# Minibinder substitutions against an HTH merR-type domain-containing protein

Target sequence: MSRPSSHPDRPTLIPGPLAAQEAGVAPATIRKWVQLGRLRPAGRAGRAQLFRLEDVFAAERAARGAHRGPRRADG

Starting binder: SIDELVAFAASLPDDEFDSYARALKAYVEDLKRELREEPLSGEERREVQRSADRYAEKLRRVQKEERRRQRRRARRAAQ

In silico complex, binder last:
């Protein structure tokens, strides 16, 4: 067990509507990211999916990166 | 809204609040780095700049709450 820390920090989990506000996107965009596998739920509160704040930020970054192309911009 | 996001953060226990503030600060730094180092198109640059401005404003408000928490903890520890 490489990092057996007991529970030093709990990640912040936020529901979908708040995740959309955090990322500055429409709520439908959060659903699209989940459908595309760009964002995975990290928990649940009743019927509401919860997401890690860091995962929401990573999904936003990945969405921007998807439009940039890999190395050479031919266009 | 920013008001709703700040209210959410203010409702968190200290551990979760600290994680929230840390993640937000790291993302603001990441966006600023992107603006300086990545070859962004005009539209991409504007989008990243808008994001950086919005998150920096939120970060200021969250750090104000962080200071309030630190003062309250120091006062309780002194009692």
């Amino acid at each position: 067990m490489s990092r057996p820390s007991s529970h030093p920090d709990r990640p912040t989990l936020i529901p979908g509507p708040l995740a959309a506000q955090e990322a500055g996107v429409a709520p439908a965009t959060i659903r699209k990211w989940v459908q595309l596998g760009r964002l995975r739920p990290a928990g649940r509160a009743g019927r509401a999916q919860l997401f890690r704040l860091e995962d929401v930020f990573a999904a936003e970054r990945a969405a921007r990166g998807a439009h940039r192309g890999p190395r050479r911009a031919d266009g | 809204s920013i008001d709703e996001l700040v209210a959410f953060a203010a409702s968190l226990p200290d551990d979760e609040f600290d994680s929230y503030a840390r993640a937000l600060k790291a993302y603001v730094e990441d966006l600023k780095r992107e603006l300086r180092e990545e070859p962004l198109s005009g539209e991409e640059r504007r989008e990243v700049q808008r994001s950086a401005d919005r998150y920096a404003e939120k970060l200021r408000r969250v750090q104000k709450e962080e200071r309030r928490r630190q003062r309250r903890r120091a006062r309780r520890a002194a009692q």

The site on this HTH merR-type domain-containing protein includes a loop around Arg10 and Thr12, a helix carrying Gln21 and Glu22, and a helical surface running from Leu53 through Phe57 to Arg64. The binder has 79 residues and three helices. All structures and outcomes here are computed predictions, not assay results.

## Tyrosine 55 to tryptophan

This variant is predicted to bind far more weakly than the starting design. In helix 3, binder Tyr55 rests against target Glu22 and Phe57 and hydrogen-bonds to the target backbone. Tryptophan yields no reliable complex, perhaps because it is bulkier and lacks the hydroxyl.

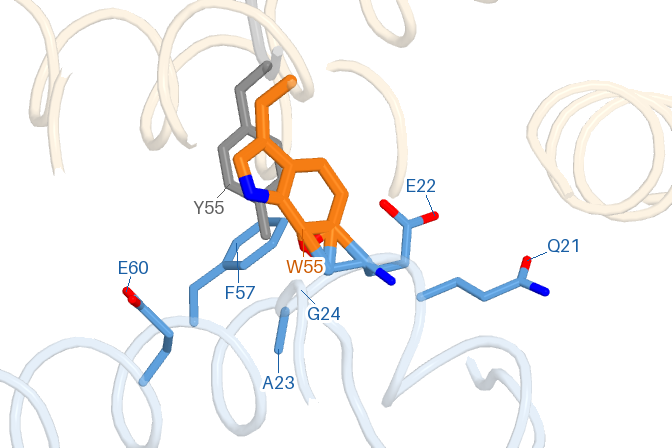
Tyrosine 55 to tryptophan near target Glu22 and Phe57, with the old side chain gray, the new one orange and target residues blue. In every panel, a dashed line is a polar contact in that particular model; the text follows the consensus of the predictions, so the two can differ.

## Glutamate 16 to isoleucine, proline 39 to tryptophan, lysine 58 to leucine

With these substitutions, the complex is expected to form more readily, and all three are carried forward. Binder Ile16, in helix 2, adds packing against target Thr12. In the binder's loop, Trp39 reaches target Arg68 and Gly69, where proline had no lasting contact. Binder Leu58 gives up a salt bridge to target Glu22. Added nonpolar contact may outweigh that loss, but this variant cannot apportion credit.

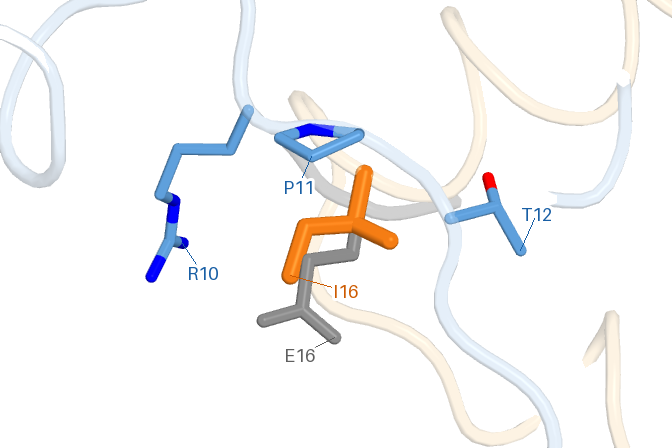
Glutamate 16 to isoleucine beside target Arg10, Pro11 and Thr12.

## Serine 51 to tyrosine

The prediction is a large loss in affinity against the best design so far. Binder Ser51, in helix 3, hydrogen-bonds to target Glu60. With tyrosine there is no dependable docking, possibly because a rigid ring does not fit here.

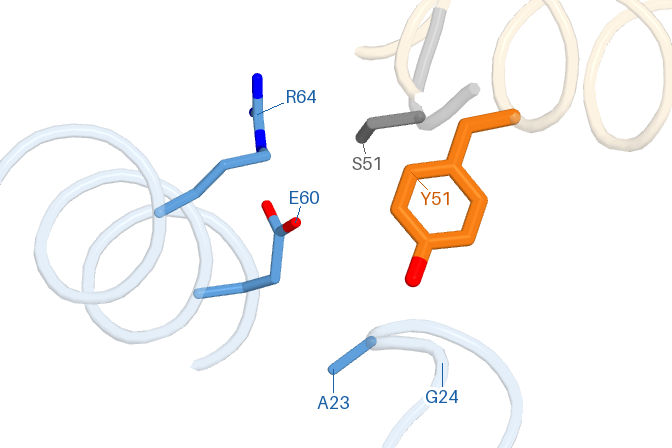
Serine 51 to tyrosine near target Gly24 and Glu60.

## Isoleucine 16 to glutamate, arginine 54 to leucine

When this pair is introduced, predicted binding declines sharply, and the binder's placement becomes uncertain. Binder Ile16 had packed against target Thr12, while binder Arg54 donated hydrogen bonds to the backbone of target Gln21 and Glu22, which a leucine side chain cannot do. Either change could be responsible.

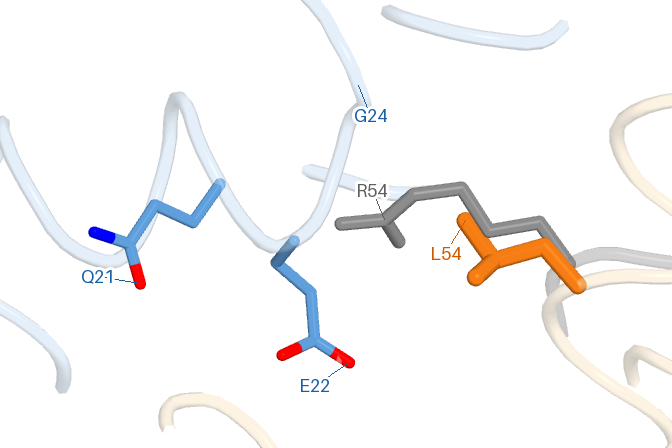
Arginine 54 to leucine near target Gln21 and Glu22, overlaid on the earlier pose.

## Glutamate 4 to leucine, isoleucine 16 to tryptophan, valine 48 to isoleucine

Following these substitutions, modelled binding is severely impaired, with no trustworthy arrangement. Binder Leu4 cannot keep glutamate's hydrogen bond to target Gln21, and Trp16 may crowd the target's Arg10 loop. Binder Val48 had only grazed target Arg64.

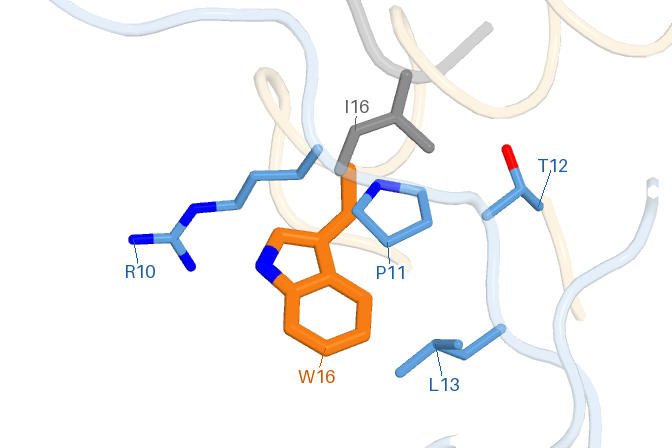
Isoleucine 16 to tryptophan beside target Arg10 and Thr12.

## Aspartate 15 to tyrosine, tyrosine 20 to glutamine, glutamate 34 to glutamine

Compared with the best design so far, this variant is predicted to bind far more weakly. It removes helix 2 charges that paired with target Arg10, Arg61 and Arg64, plus the ring lying against target Thr12 and Leu53. No clear binding mode remains.

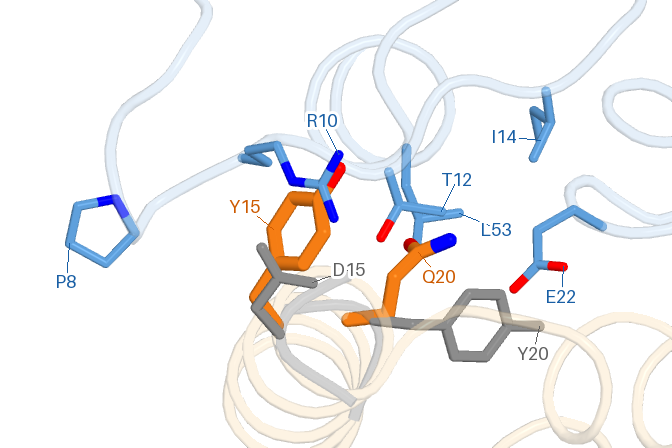
Tyrosine 20 to glutamine and aspartate 15 to tyrosine near target Arg10, Thr12 and Leu53, overlaid on the earlier pose.

## Leucine 5 to serine, aspartate 15 to glutamate, alanine 56 to glycine

With these changes, the complex is expected to form much less readily, and its geometry is unresolved. Serine probably loses the packing of binder Leu5, in helix 1, against target Gln21 and Glu22. Binder Glu15 retains the charge that paired with target Arg10, while Gly56, away from the contacts, may loosen helix 3.

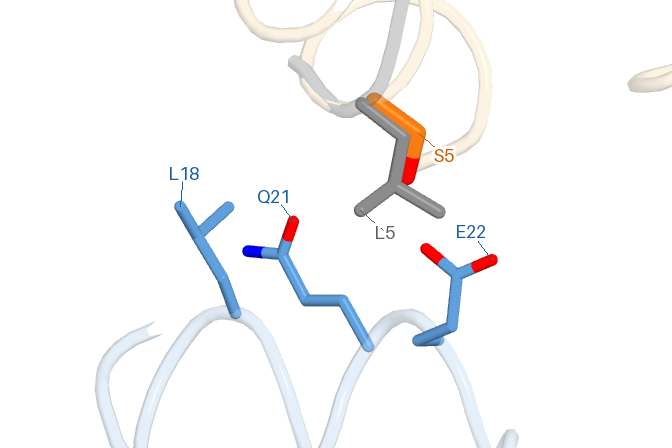
Leucine 5 to serine near target Gln21 and Glu22, overlaid on the earlier pose.

## Aspartate 15 to tyrosine, tyrosine 55 to asparagine

A large loss in affinity is predicted, with no convincing fit. Binder Tyr15 cannot form aspartate's salt bridge to target Arg10, and binder Asn55 is probably too short to span target Glu22 and Phe57 as tyrosine does.

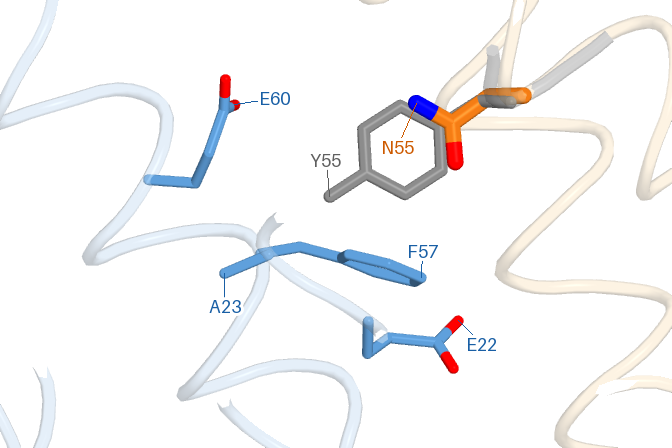
Tyrosine 55 to asparagine near target Glu22 and Phe57, overlaid on the earlier pose.

## Alanine 23 to lysine, leucine 58 to lysine

When both lysines are introduced, predicted binding declines. Binder Lys23 and Lys58 gain salt bridges to target Glu54 and Glu22, respectively. However, alanine's packing against target Leu53 disappears, as do backbone hydrogen bonds from binder Ile16 and Tyr20 to target Thr12. The new charge pairs apparently do not compensate.

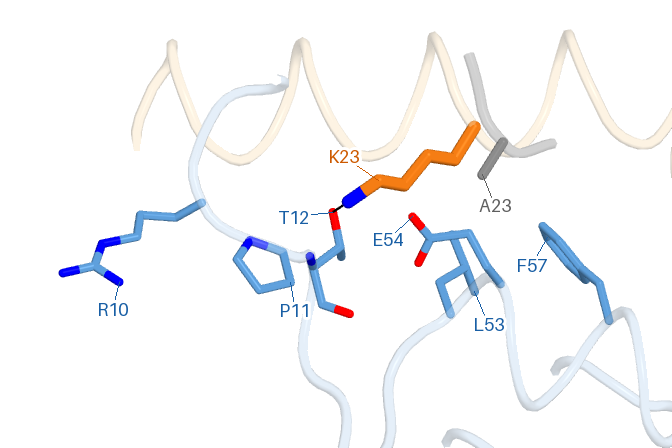
Alanine 23 to lysine near target Thr12, Leu53 and Glu54.

## Tyrosine 20 to histidine, serine 51 to arginine

Following this pair, the modelled complex shows improved binding, and both substitutions are kept. Binder Arg51 replaces serine's hydrogen bond to target Glu60 with a salt bridge and reaches the backbone of target Ala23 and Gly24, despite lying near the target's positive Arg64. Binder His20 trades a hydrogen bond to target Glu22 for one to Thr12. This variant alone does not separate their effects.

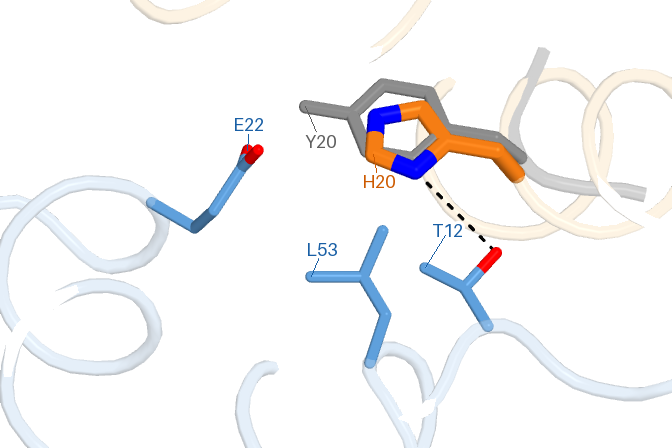
Tyrosine 20 to histidine among target Thr12, Glu22 and Leu53.

## Leucine 5 to glutamine, leucine 31 to lysine, glutamate 34 to aspartate

Against the new best design, this variant is predicted to bind far more weakly, and it cannot be placed reliably. Binder Gln5 makes a packing position polar, and Lys31 brings positive charge near target Arg64. The shorter binder Asp34 may miss glutamate's salt bridge to that arginine.

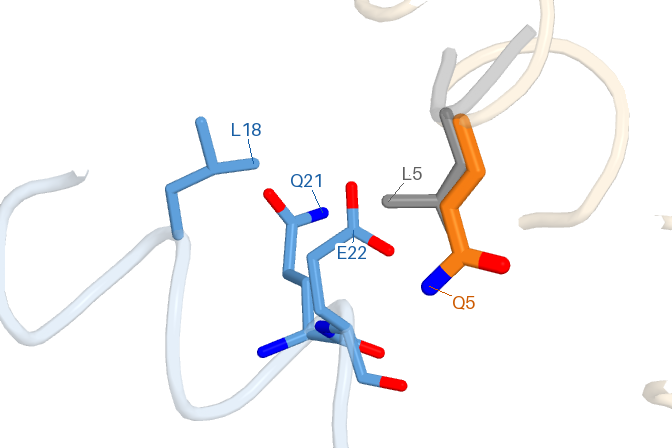
Leucine 5 to glutamine near target Gln21 and Glu22, overlaid on the earlier pose.

## Arginine 51 to aspartate

With this charge reversal, the complex is expected to form much less readily, and no credible docking emerges. Aspartate cannot donate arginine's hydrogen bonds to the target backbone and probably repels target Glu60.

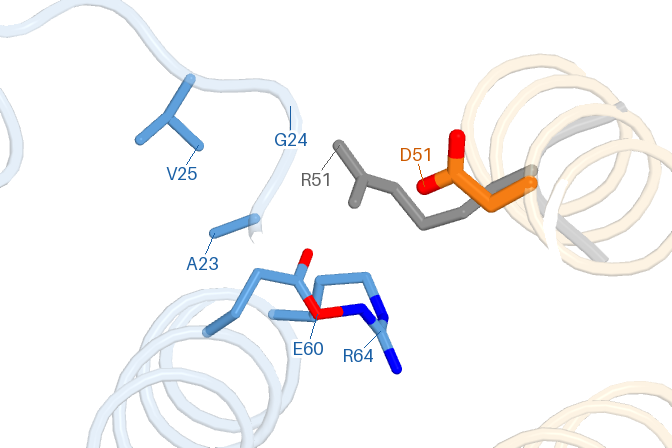
Arginine 51 to aspartate near target Ala23, Gly24 and Glu60, overlaid on the earlier pose.

## Glutamate 34 to glutamine

The computed result is a large drop in affinity. Binder Gln34 touches target Arg61 but reduces the salt bridge with target Arg64 to a hydrogen bond, and binder Tyr27 loses its own bond to Arg64. Although binder Glu38 gains a salt bridge to target Arg68, the charge at binder position 34 appears to matter more.

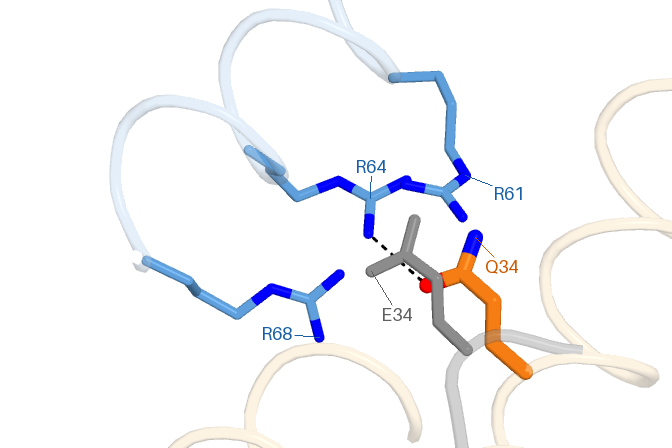
Glutamate 34 to glutamine beside target Arg61, Arg64 and Arg68.

## Isoleucine 16 to tyrosine

When tyrosine is introduced here, predicted binding falls steeply. Binder Tyr16 keeps the backbone hydrogen bond to target Thr12, but its packing shifts from Thr12 to Pro11. A compact, branched side chain may suit this loop better, though that modest shift hardly explains the size of the loss.

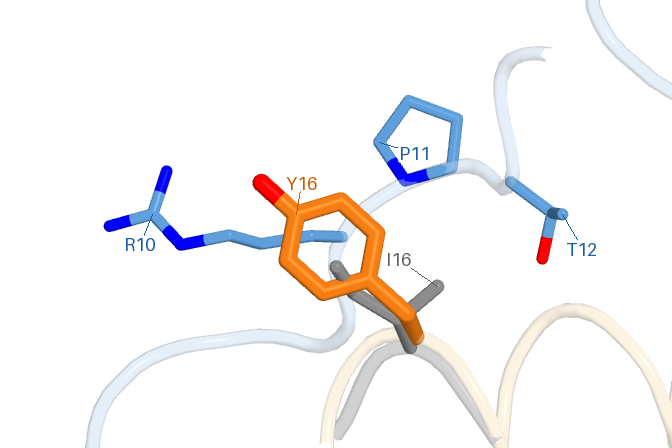
Isoleucine 16 to tyrosine beside target Arg10, Pro11 and Thr12.

## Leucine 5 to asparagine, histidine 20 to valine, tryptophan 39 to aspartate

Following these substitutions, modelled binding is greatly impaired, leaving no well-defined complex. The binder loses nonpolar side chains that met target Gln21 and Arg68, and valine cannot reproduce histidine's side-chain hydrogen bond to target Thr12. Their separate costs are unknown.

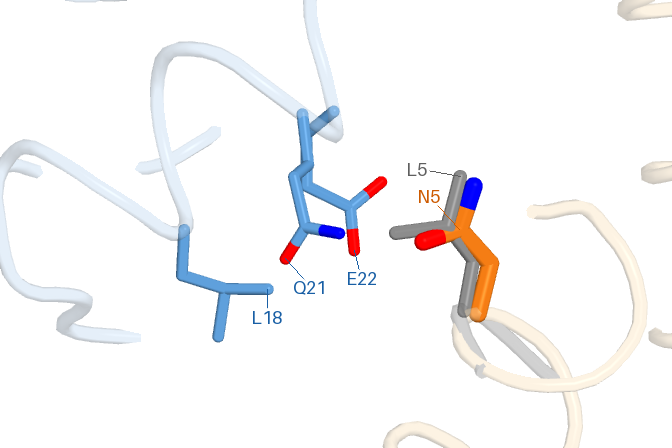
Leucine 5 to asparagine near target Gln21 and Glu22, overlaid on the earlier pose.

## Isoleucine 16 to glutamate, histidine 20 to tyrosine, arginine 51 to serine

This return to three starting residues is predicted to bind far more weakly than the best design so far. Binder Glu16 loses packing against target Thr12, and binder Ser51 scarcely reaches target Glu60, forfeiting arginine's salt bridge and backbone bonds. Binder Tyr20 regains its hydrogen bond to target Glu22.

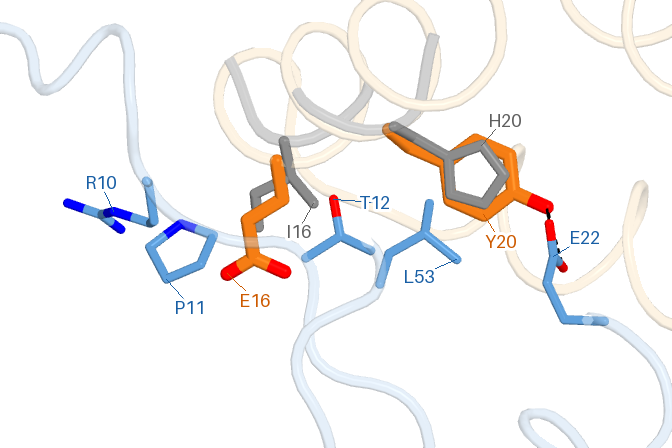
Histidine 20 to tyrosine and isoleucine 16 to glutamate near target Arg10, Thr12 and Glu22.

## Histidine 20 to tyrosine

With this substitution alone, the complex is expected to form more readily, and tyrosine is kept. Binder Tyr20 retains contact with target Thr12 and Leu53, while its longer side chain packs against and hydrogen-bonds to target Glu22. The earlier gain from changing binder positions 20 and 51 together therefore points to Arg51.

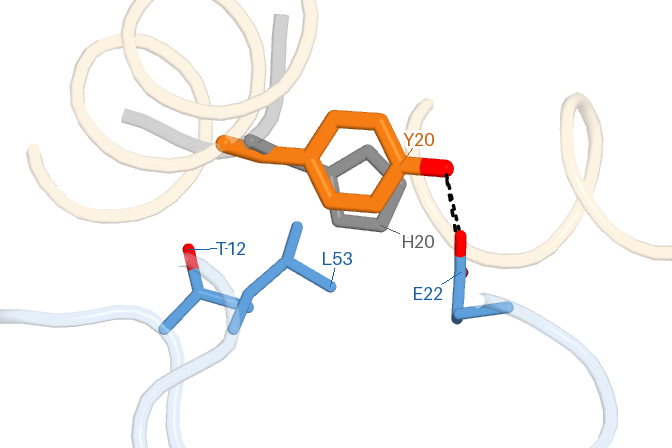
Histidine 20 to tyrosine among target Thr12, Glu22 and Leu53.

## Aspartate 14 to tyrosine, aspartate 15 to glycine, glutamate 34 to threonine

The prediction here is a loss in affinity. Binder Gly15 and Thr34 give up salt bridges to target Arg10 and Arg64, respectively, which plausibly explains it. Binder position 14 makes no persistent contact with either side chain.

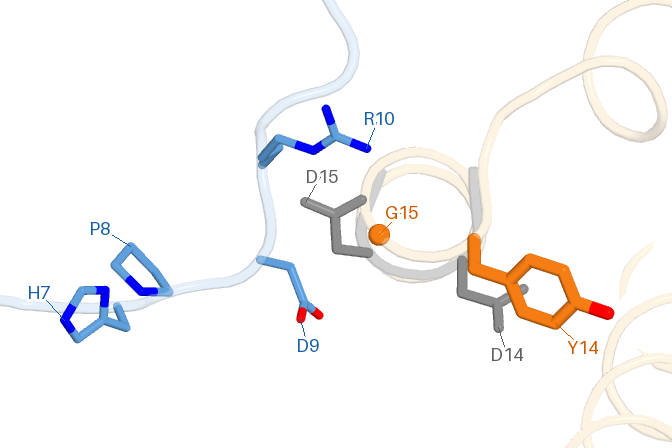
Aspartate 15 to glycine and aspartate 14 to tyrosine near target Asp9 and Arg10.

## Glutamate 34 to arginine, tryptophan 39 to phenylalanine, glutamate 66 to leucine

When these are introduced, predicted binding declines sharply, with no settled placement. Binder Arg34 probably repels target Arg64, and Phe39 offers less surface to target Arg68 and Gly69. Binder Glu66 had no regular target contact.

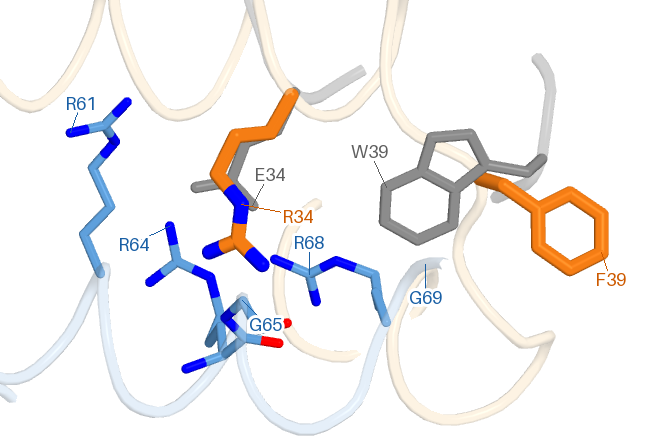
Glutamate 34 to arginine and tryptophan 39 to phenylalanine near target Arg64 and Arg68, overlaid on the earlier pose.

## The resulting design and what the target favors

Best design overall: SIDELVAFAASLPDDIFDSYARALKAYVEDLKRELREEWLSGEERREVQRRADRYAELLRRVQKEERRRQRRRARRAAQ

It carries glutamate 16 to isoleucine, proline 39 to tryptophan, serine 51 to arginine and lysine 58 to leucine, and is predicted to bind far better than the start.

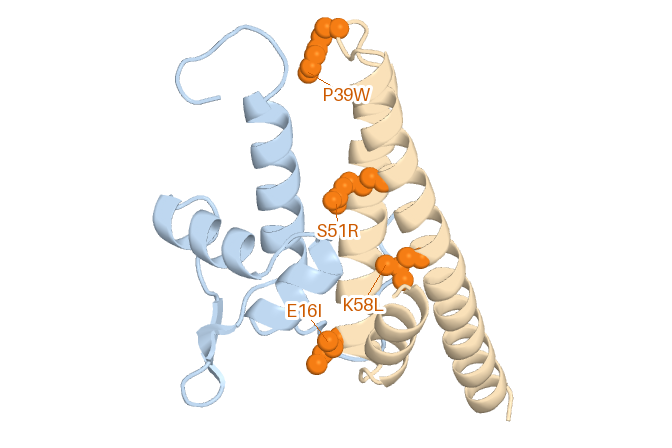
The final complex, with the target pale blue, the binder pale orange and side chains that differ from the start as orange spheres.

The predictions favor a long, positive side chain at binder position 51, where arginine reaches both target Glu60 and the backbone of target Ala23 and Gly24. They also favor binder Ile16 against target Thr12, binder Glu34 opposite target Arg64, and tyrosines at binder positions 20 and 55, which combine ring packing with hydrogen bonds around target Glu22. Support for the binder's nonpolar Leu5 and Trp39 and acidic Asp15 is less direct, since they change only alongside other residues.

The predictions disfavor aromatic bulk at binder positions 16 and 51, negative charge at 51, tryptophan at 55 and neutralizing Glu34. Extra salt bridges appear to be a poor trade when they come with lost backbone hydrogen bonds to target Thr12.